Point mutations in an antibody Fv designed against a DUF1893 domain-containing protein

The target is a DUF1893 domain-containing protein from Bacteroidia.

Target sequence: MDELIRLLHEGGYSCVIRKEEIRTFTQRGVADLYDLLNQHPAFLHGAQVADKVVGKAAAALMVLGGVREVYTDIISEPALAVLHKANIRVECVQIVSRIWNRNRTGWCPLETLCYELESPEAMYPVIQNFVERMRSFGS

Starting Fv, numbered sequentially along each chain: VH: EVQLVESGAEVKKPGSSVKVSCKASGYNFSKSIMHWVRQAPGQGLEWMGGIIIGYGSPYYAQKFQGRVTITADESTSTAYMELSSLRSEDTAVYYCARRSKDTSFAFGVWGQGTTVTVSS VL: QSALTQPASVSGSLGQSVTISCTGTSSDGEVFLFSSWYQQHPGKAPNLMIYENKPSSGVSNRFSGSKSGNTASLTISGLQAEDEADYYCSSLTSSLPYVFGGGTKLTVL

The two are predicted to dock like this:
């Protein structure tokens, strides 16, 4: 785990994941976890994840992927509850009540969208719709 | 059974404020989001804002930012919407709404509506 | 101006089918997530009919939804007199505000 944390901070990555090999990611939000879950689920199963910011949606994807261990700089209370319920080992620097949007004017959109949802399985269709719609819009 | 019961009709003068209540029952109020939607006479539906109950965290439509205040009291399972600096254009029926168990983001449960009339 | 555009009115004869369109336009990078349809009779609260493309619990399968690109559609088959009402589409935006279409008055002839 210490090597992943070093890469995360020194490399300027948003996420670093180790299974048989180490892979680095730079996208904001959950897009990289979503893609790995759908395209390379075997890589996530039993993996170690170092991530800068973990909200409830990211936590749901980590559970669905079968991630073994998570380090994060910042985790929200709802996200921590999701990981603990799934018996995923979590190391974090800071626990916050919610993940803010980039302008710090309110909650992160996915954090709000997932608030009323209890299970990773219930959250997946919401996350899928969010990611796919954002992509198809062409931005 | 999930129910939303709103406060009674109100008649207000321009420049005043109104506070509408919505009492919820039949579900875990704190783990939910309550929404407010209004409808002026002969007009369409307009989302005003919502509140993440367990954190007391409201968010608003840009049109109402600065005039609307949405709050909740977990001990009484009651949400509130207060609209200030009332104008005749604020004459409307005000609904509270939330998702039903079977839907993620559609409003399956509605209050009966509160008629607010703004006249001099 | 609503970012969800509906026709102001549609009409159909008893026993026929009608389709009401709802087209999203975005000028600020907003992305429309999930669609839903509400029926409203005069003096009543809106009633959820369609969540995405499925009837809500207790709603007749005469009501169906579909989506193609930025356009959602509500189809009502086997029109009945009680279907005469106002119909609103709605969507959740990627920045979290809900938006409603301007509404469509359905007249049953």
């Amino acid at each position: 785990m210490d090597e992943l944390i070093r890469l995360l901070h020194e490399g300027g990555y948003s996420c670093v994941i180790r299974k048989e090999e180490i892979r680095t990611f730079t996208q904001r939000g959950v897009a990289d976890l979503y893609d790995l879950l759908n395209q390379h689920p075997a890589f996530l199963h039993g993996a170690q994840v170092a991530d800068k910011v973990v909200g409830k949606a990211a936590a749901a994807l980590m559970v669905l992927g079968g991630v073994r261990e998570v380090y994060t700089d910042i985790i929200s209370e709802p996200a921590l509850a999701v990981l603990h319920k799934a018996n995923i080992r979590v190391e974090c620097v800071q626990i916050v009540s919610r993940i803010w949007n980039r302008n710090r004017t309110g909650w992160c959109p996915l954090e709000t969208l997932c608030y009323e949802l209890e299970s990773p399985e219930a959250m997946y269709p919401v996350i899928q719709n969010f990611v796919e719609r954002m992509r198809s819009f062409g931005s | 059974e999930v129910q939303l019961v709103e406060s009674g009709a109100e008649v207000k003068k321009p420049g005043s404020s109104v506070k509408v209540s919505c009492k919820a029952s039949g579900y875990n109020f704190s783990k939910s989001i309550m929404h407010w939607v209004r409808q002026a006479p002969g007009q369409g539906l307009e989302w005003m804002g919502g509140i993440i109950i367990g954190y007391g965290s409201p968010y608003y439509a840009q049109k109402f930012q600065g005039r609307v205040t949405i709050t909740a009291d977990e001990s009484t399972s009651t949400a509130y919407m207060e609209l200030s600096s009332l104008r005749s254009e604020d004459t409307a029926v005000y609904y509270c709404a939330r998702r039903s168990k079977d839907t993620s983001f559609a409003f399956g449960v509605w209050g009966q509506g509160t008629t607010v009339t703004v006249s001099s | 101006q609503s970012a969800l555009t509906q026709p102001a009115s549609v009409s159909g004869s008893l026993g026929q089918s009608v389709t009401i369109s709802c087209t999203g336009t975005s000028s600020d990078g907003e992305v429309f997530l999930f669609s839903s349809w509400y029926q409203q009779h005069p003096g009543k609260a809106p009633n959820l009919m369609i969540y995405e493309n499925k009837p809500s619990s207790g709603v007749s399968n005469r009501f169906s939804g579909s989506k193609s690109g930025n356009t959602a559609s509500l189809t009502i088959s086997g029109l009945q007199a009680e279907d005469e009402a106002d119909y609103y589409c709605s969507s959740l935006t990627s920045s979290l505000p809900y938006v409603f279409g301007g509404g469509t008055k359905l007249t049953v002839l």

Every structure and binding outcome described here is a computational prediction, not a measurement.

Round 1 introduces heavy-chain R99→N in CDR-H3. The arginine lies against target E116, forming a salt bridge with it and a hydrogen bond to its backbone. The mutation is predicted to weaken binding greatly, and the starting design remains the incumbent, the best design so far. The mutant cannot be placed reliably on the target. A short, neutral asparagine probably cannot replace the arginine's reach and charge.

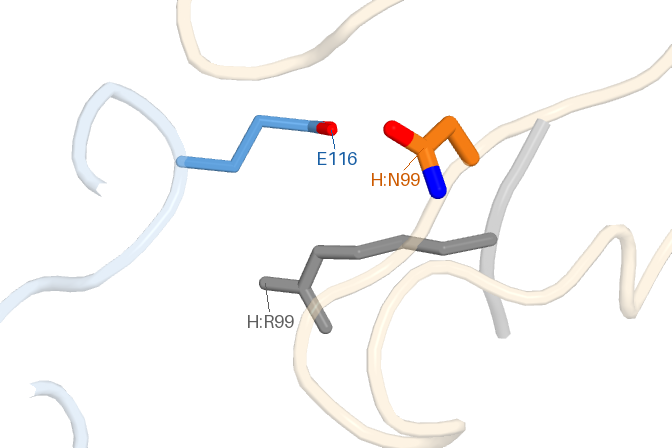
Heavy-chain R99→N overlaid on the earlier design's pose near target E116, with the old side chain gray, the new one orange and target residues blue. Each close-up shows one of several predicted models, with close polar atoms joined by dashes; only those that persist from model to model count as bonds in the text.

Round 2 tests heavy-chain S104→I in CDR-H3, where the serine only grazes target V126. Against the incumbent, S104→I likely wins on binding, and it is carried forward. The isoleucine packs against target L113, L117 and V126, suggesting that the gain comes from covering a hydrophobic patch. Elsewhere, light-chain L33 gains a backbone hydrogen bond to target N129, heavy-chain R99 loses its bond to the target E116 backbone, and light-chain F34 loses its packing against target V126 and N129.

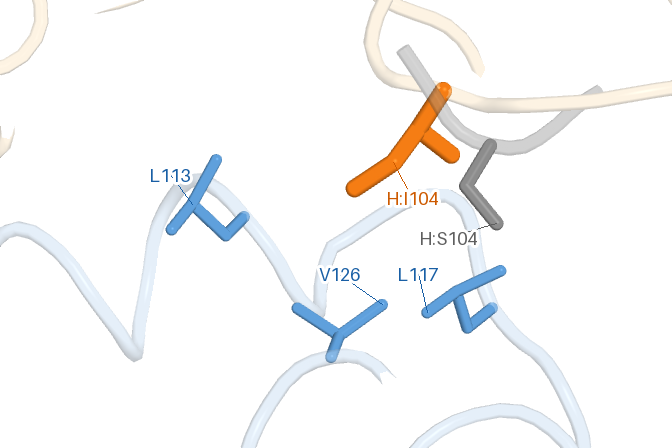
Heavy-chain S104→I with target L113, L117 and V126.

Round 3 makes light-chain S94→V in CDR-L3, at a serine in marginal contact with target P109, F130 and M134. The mutant is expected to bind much less avidly than the incumbent and is set aside. Valine rests against target M134, and heavy-chain S57 gains a hydrogen bond to target R98. These added contacts do not explain the loss, though the loop may prefer a small, polar residue here.

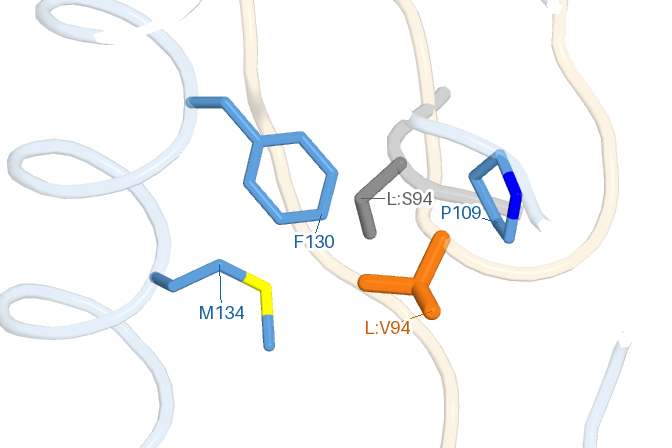
Light-chain S94→V with target P109, F130 and M134.

Round 4 examines light-chain L33→I in CDR-L1. The leucine packs against target F130 and makes a backbone hydrogen bond to target N129. The computed result is a large regression from the incumbent, so leucine stays. No dependable binding arrangement emerges. Because the two residues are equal in size and similarly hydrophobic, shape is the likely cause: isoleucine branches nearer the backbone and may distort the loop.

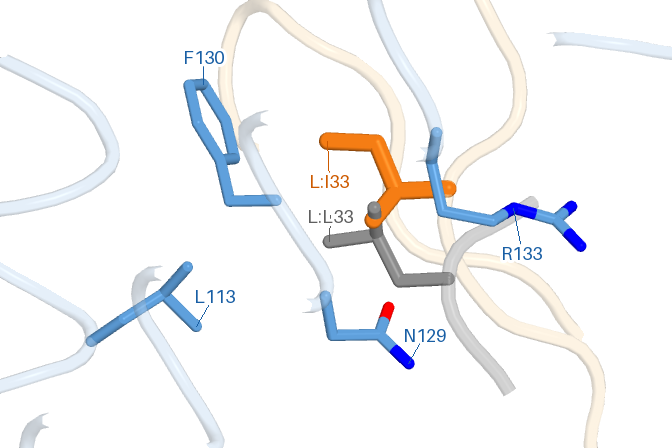
Light-chain L33→I with target L113, N129, F130 and R133.

Round 5 introduces light-chain S35→V at a CDR-L1 serine with no persistent target contact. The mutation is predicted to weaken binding severely and is dropped. The mutant's position on the target is uncertain, so contacts offer no explanation. A branched, nonpolar side chain may disturb the local structure of CDR-L1.

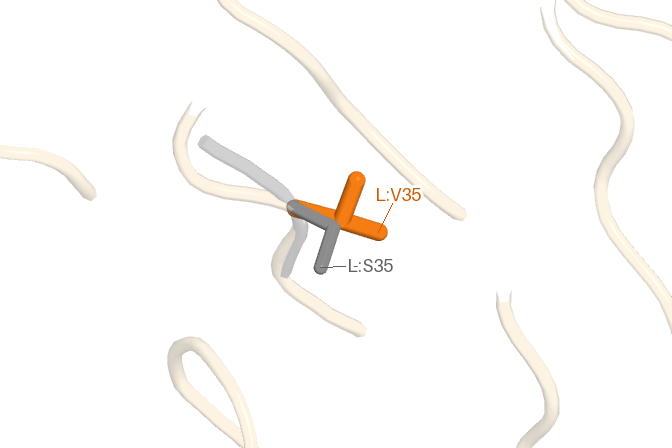
Light-chain S35→V overlaid on the earlier design's pose, with no target residue near enough to draw.

Round 6 tests light-chain F34→Q in CDR-L1. In the incumbent, this phenylalanine no longer touches the target consistently. F34→Q likely beats the incumbent on binding and is adopted. Glutamine just brushes target N129, while heavy-chain Y55 loses its packing against target P78 and light-chain L33 loses its hydrogen bond to target N129. The contacts do not account for the gain, but a flexible, polar side chain may be easier to accommodate than an unengaged aromatic ring.

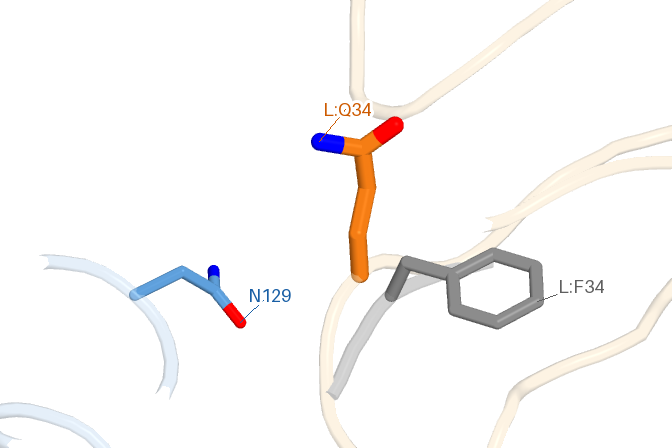
Light-chain F34→Q with target N129.

Round 7 applies light-chain S94→V to the new incumbent, in which the serine still skims target P109, F130 and M134. The mutant is expected to bind less avidly and is not kept. Valine now packs against both F130 and M134 of the target. Its loss in two backgrounds suggests that extra hydrophobic contact here does not repay the cost of replacing serine.

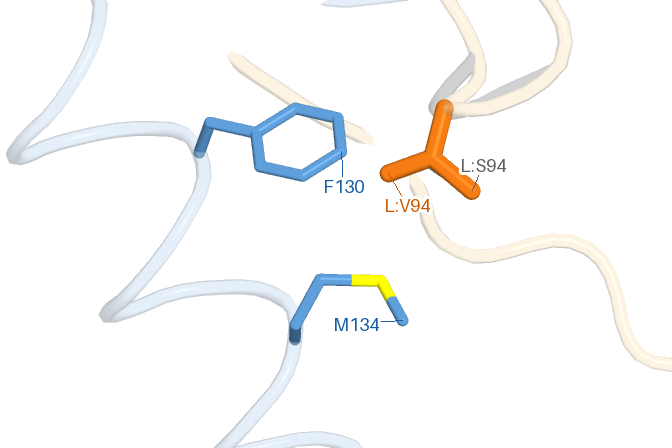
Light-chain S94→V with target F130 and M134.

Round 8 makes heavy-chain S57→Y in CDR-H2, where the serine lies against target W107 and hydrogen-bonds to it. Modelled binding regresses from the incumbent, and serine is retained. Tyrosine contacts target R98 and W107 but lacks the hydrogen bond, and light-chain L33 loses its packing against target R133. The larger ring apparently does not compensate for a hydroxyl held close to the backbone.

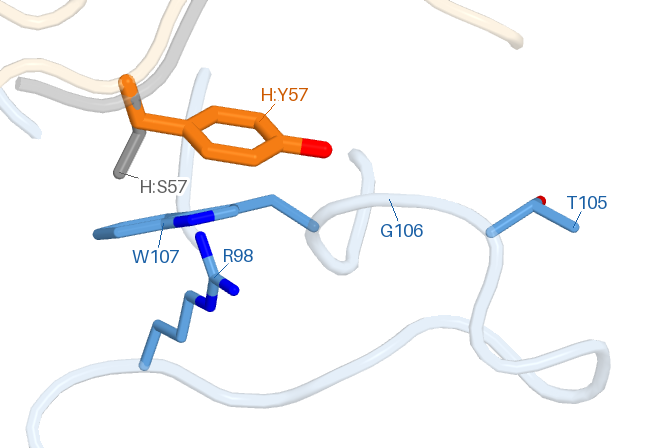
Heavy-chain S57→Y with target R98, T105, G106 and W107.

Round 9 examines heavy-chain K31→I in CDR-H1, replacing a lysine that forms a salt bridge with target E118. The mutation sharply weakens predicted binding and is discarded. Isoleucine makes only glancing contact with target Y115 and E116. Hydrogen bonds from heavy-chain Y55 to target E77 and from heavy-chain S57 to target W107 disappear, with S57 bonding to target R98 instead. The penalty probably reflects both the lost charge pair and this disturbance of CDR-H2.

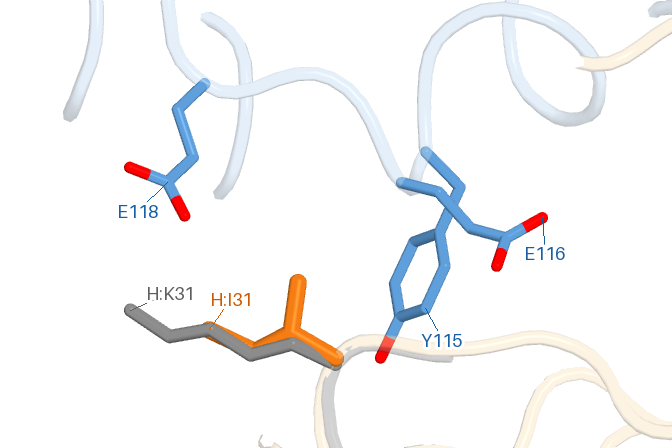
Heavy-chain K31→I with target Y115, E116 and E118.

Round 10 introduces light-chain S35→E, at the CDR-L1 serine that still has no stable target contact. Against the incumbent, S35→E likely wins on binding, and it is carried forward. Glutamate forms a salt bridge with target R133, and heavy-chain R98 regains a salt bridge with target E116 that was present at the start. Unlike valine, glutamate has the length and charge to engage the target's arginine, which plausibly explains their opposite outcomes.

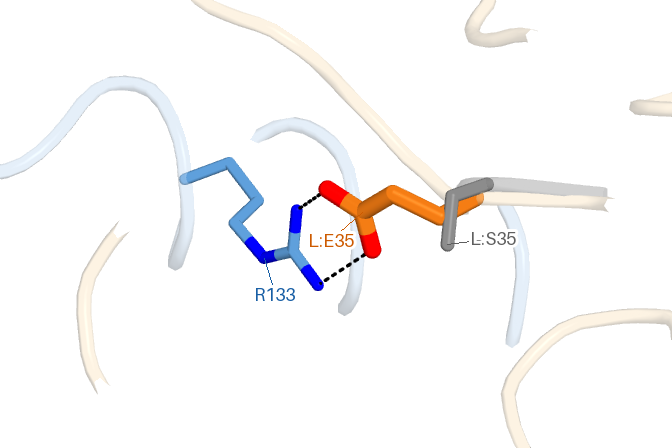
Light-chain S35→E with target R133.

Round 11 tests light-chain F32→Q in CDR-L1, where the phenylalanine makes a backbone hydrogen bond to target R133. The mutant is expected to bind less avidly than the incumbent, which stands. Glutamine keeps that bond, and heavy-chain R99 gains a salt bridge with target E116, so the contacts leave the decline unexplained. The ring may help support the loop itself.

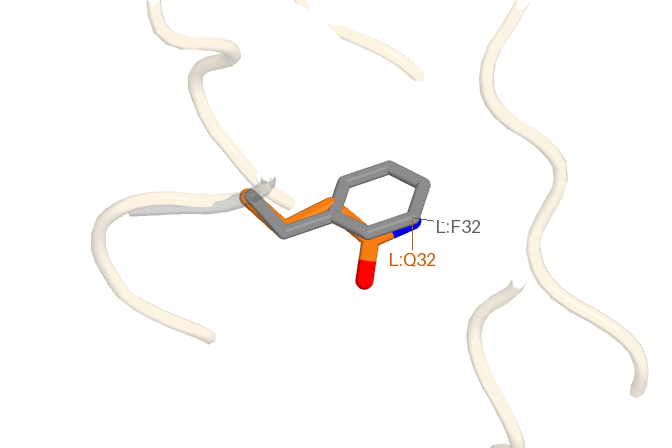
Light-chain F32→Q, with no target residue near enough to draw.

Round 12 makes heavy-chain G54→L in CDR-H2, at a glycine whose backbone hydrogen-bonds to target Y115. The prediction is a large regression from the incumbent, and glycine stays. Leucine loses the bond and scarcely reaches Y115. Heavy-chain R99 gains a salt bridge with target E116, but heavy-chain K31 loses its bridge to target E118 and heavy-chain I52 no longer packs against target T112. Glycine's small size or backbone freedom probably permits a close approach that leucine prevents.

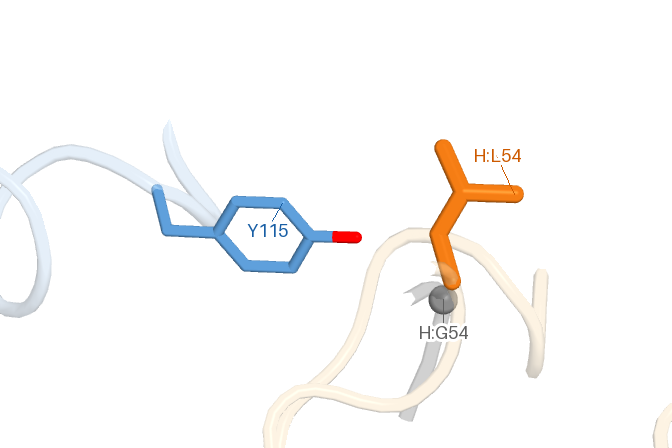
Heavy-chain G54→L with target Y115.

Round 13 examines light-chain Q34→H in CDR-L1, where the glutamine lightly touches target N129 and R133. The mutation is predicted to weaken binding greatly, and glutamine is retained. The modelled complex is too uncertain to assign contacts. Since glutamine outperforms both phenylalanine and histidine, this position may favor a flexible side chain over a rigid ring.

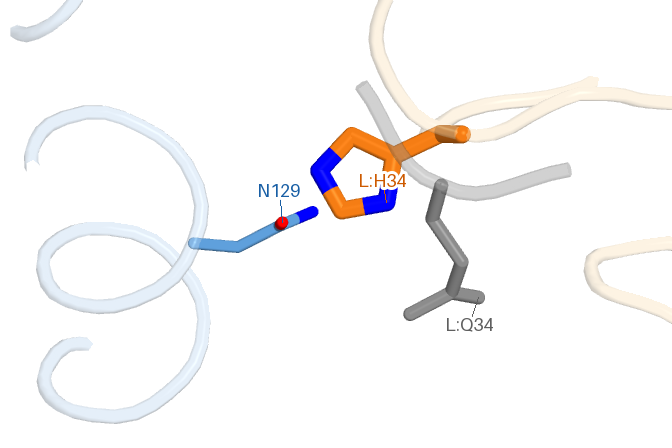
Light-chain Q34→H with target N129.

Round 14 introduces heavy-chain R98→H in CDR-H3, at an arginine that forms a salt bridge with target E116. Against the incumbent, R98→H likely loses on binding by a wide margin, and it is rejected. Histidine hardly contacts E116. Heavy-chain F105 takes over packing against target L113 from heavy-chain I104 and leaves target N129, while light-chain L33 loses a backbone hydrogen bond to target R133. Shorter and mostly uncharged, histidine presumably cannot sustain the salt bridge, and neighboring contacts shift.

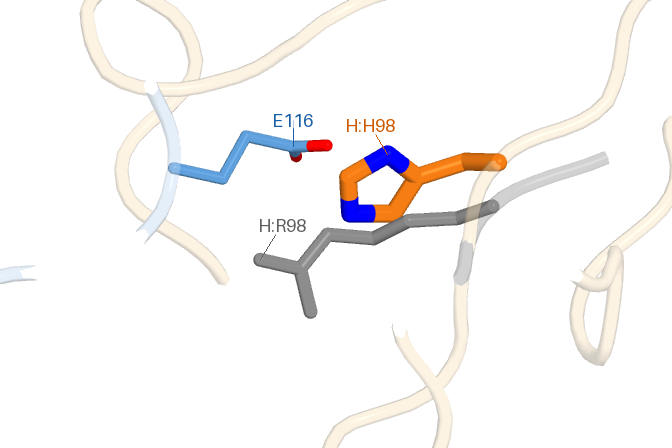
Heavy-chain R98→H with target E116.

The best design overall combines heavy-chain S104→I with light-chain F34→Q and S35→E. Its interface is modelled with confidence, and its predicted binding is far better than that of the starting Fv.

Final sequence: VH: EVQLVESGAEVKKPGSSVKVSCKASGYNFSKSIMHWVRQAPGQGLEWMGGIIIGYGSPYYAQKFQGRVTITADESTSTAYMELSSLRSEDTAVYYCARRSKDTIFAFGVWGQGTTVTVSS VL: QSALTQPASVSGSLGQSVTISCTGTSSDGEVFLQESWYQQHPGKAPNLMIYENKPSSGVSNRFSGSKSGNTASLTISGLQAEDEADYYCSSLTSSLPYVFGGGTKLTVL

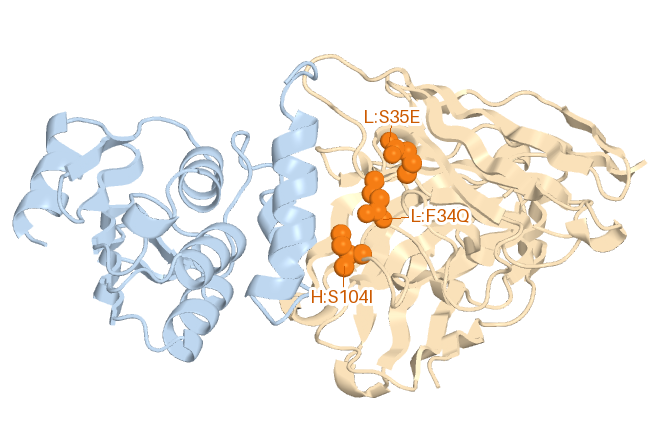
The final complex, with the target pale blue, the binder pale orange and side chains that differ from the start shown as orange spheres.

Against this target, the predictions favor complementary charges around a covered hydrophobic patch. Basic heavy-chain K31, R98 and R99 meet target E118 and E116, while acidic light-chain E35 pairs with target R133. Heavy-chain I104 supplies an aliphatic side chain for target L113, L117 and V126, and light-chain L33 supplies one for target F130. Small residues are preferred at heavy-chain G54 and S57, which hydrogen-bond to target Y115 and W107. Heavy-chain I33, I52, Y55, Y59 and F105 and light-chain V31, L92 and L96 add further packing, although no round tests them.

The predictions also favor phenylalanine at light-chain position 32, glutamine at 34 and serine at 94, for reasons the contacts do not settle. They argue against neutralizing the basic heavy-chain residues, enlarging the two small CDR-H2 residues, placing a ring at light-chain position 34, or putting β-branched hydrophobic side chains at light-chain positions 33, 35 and 94.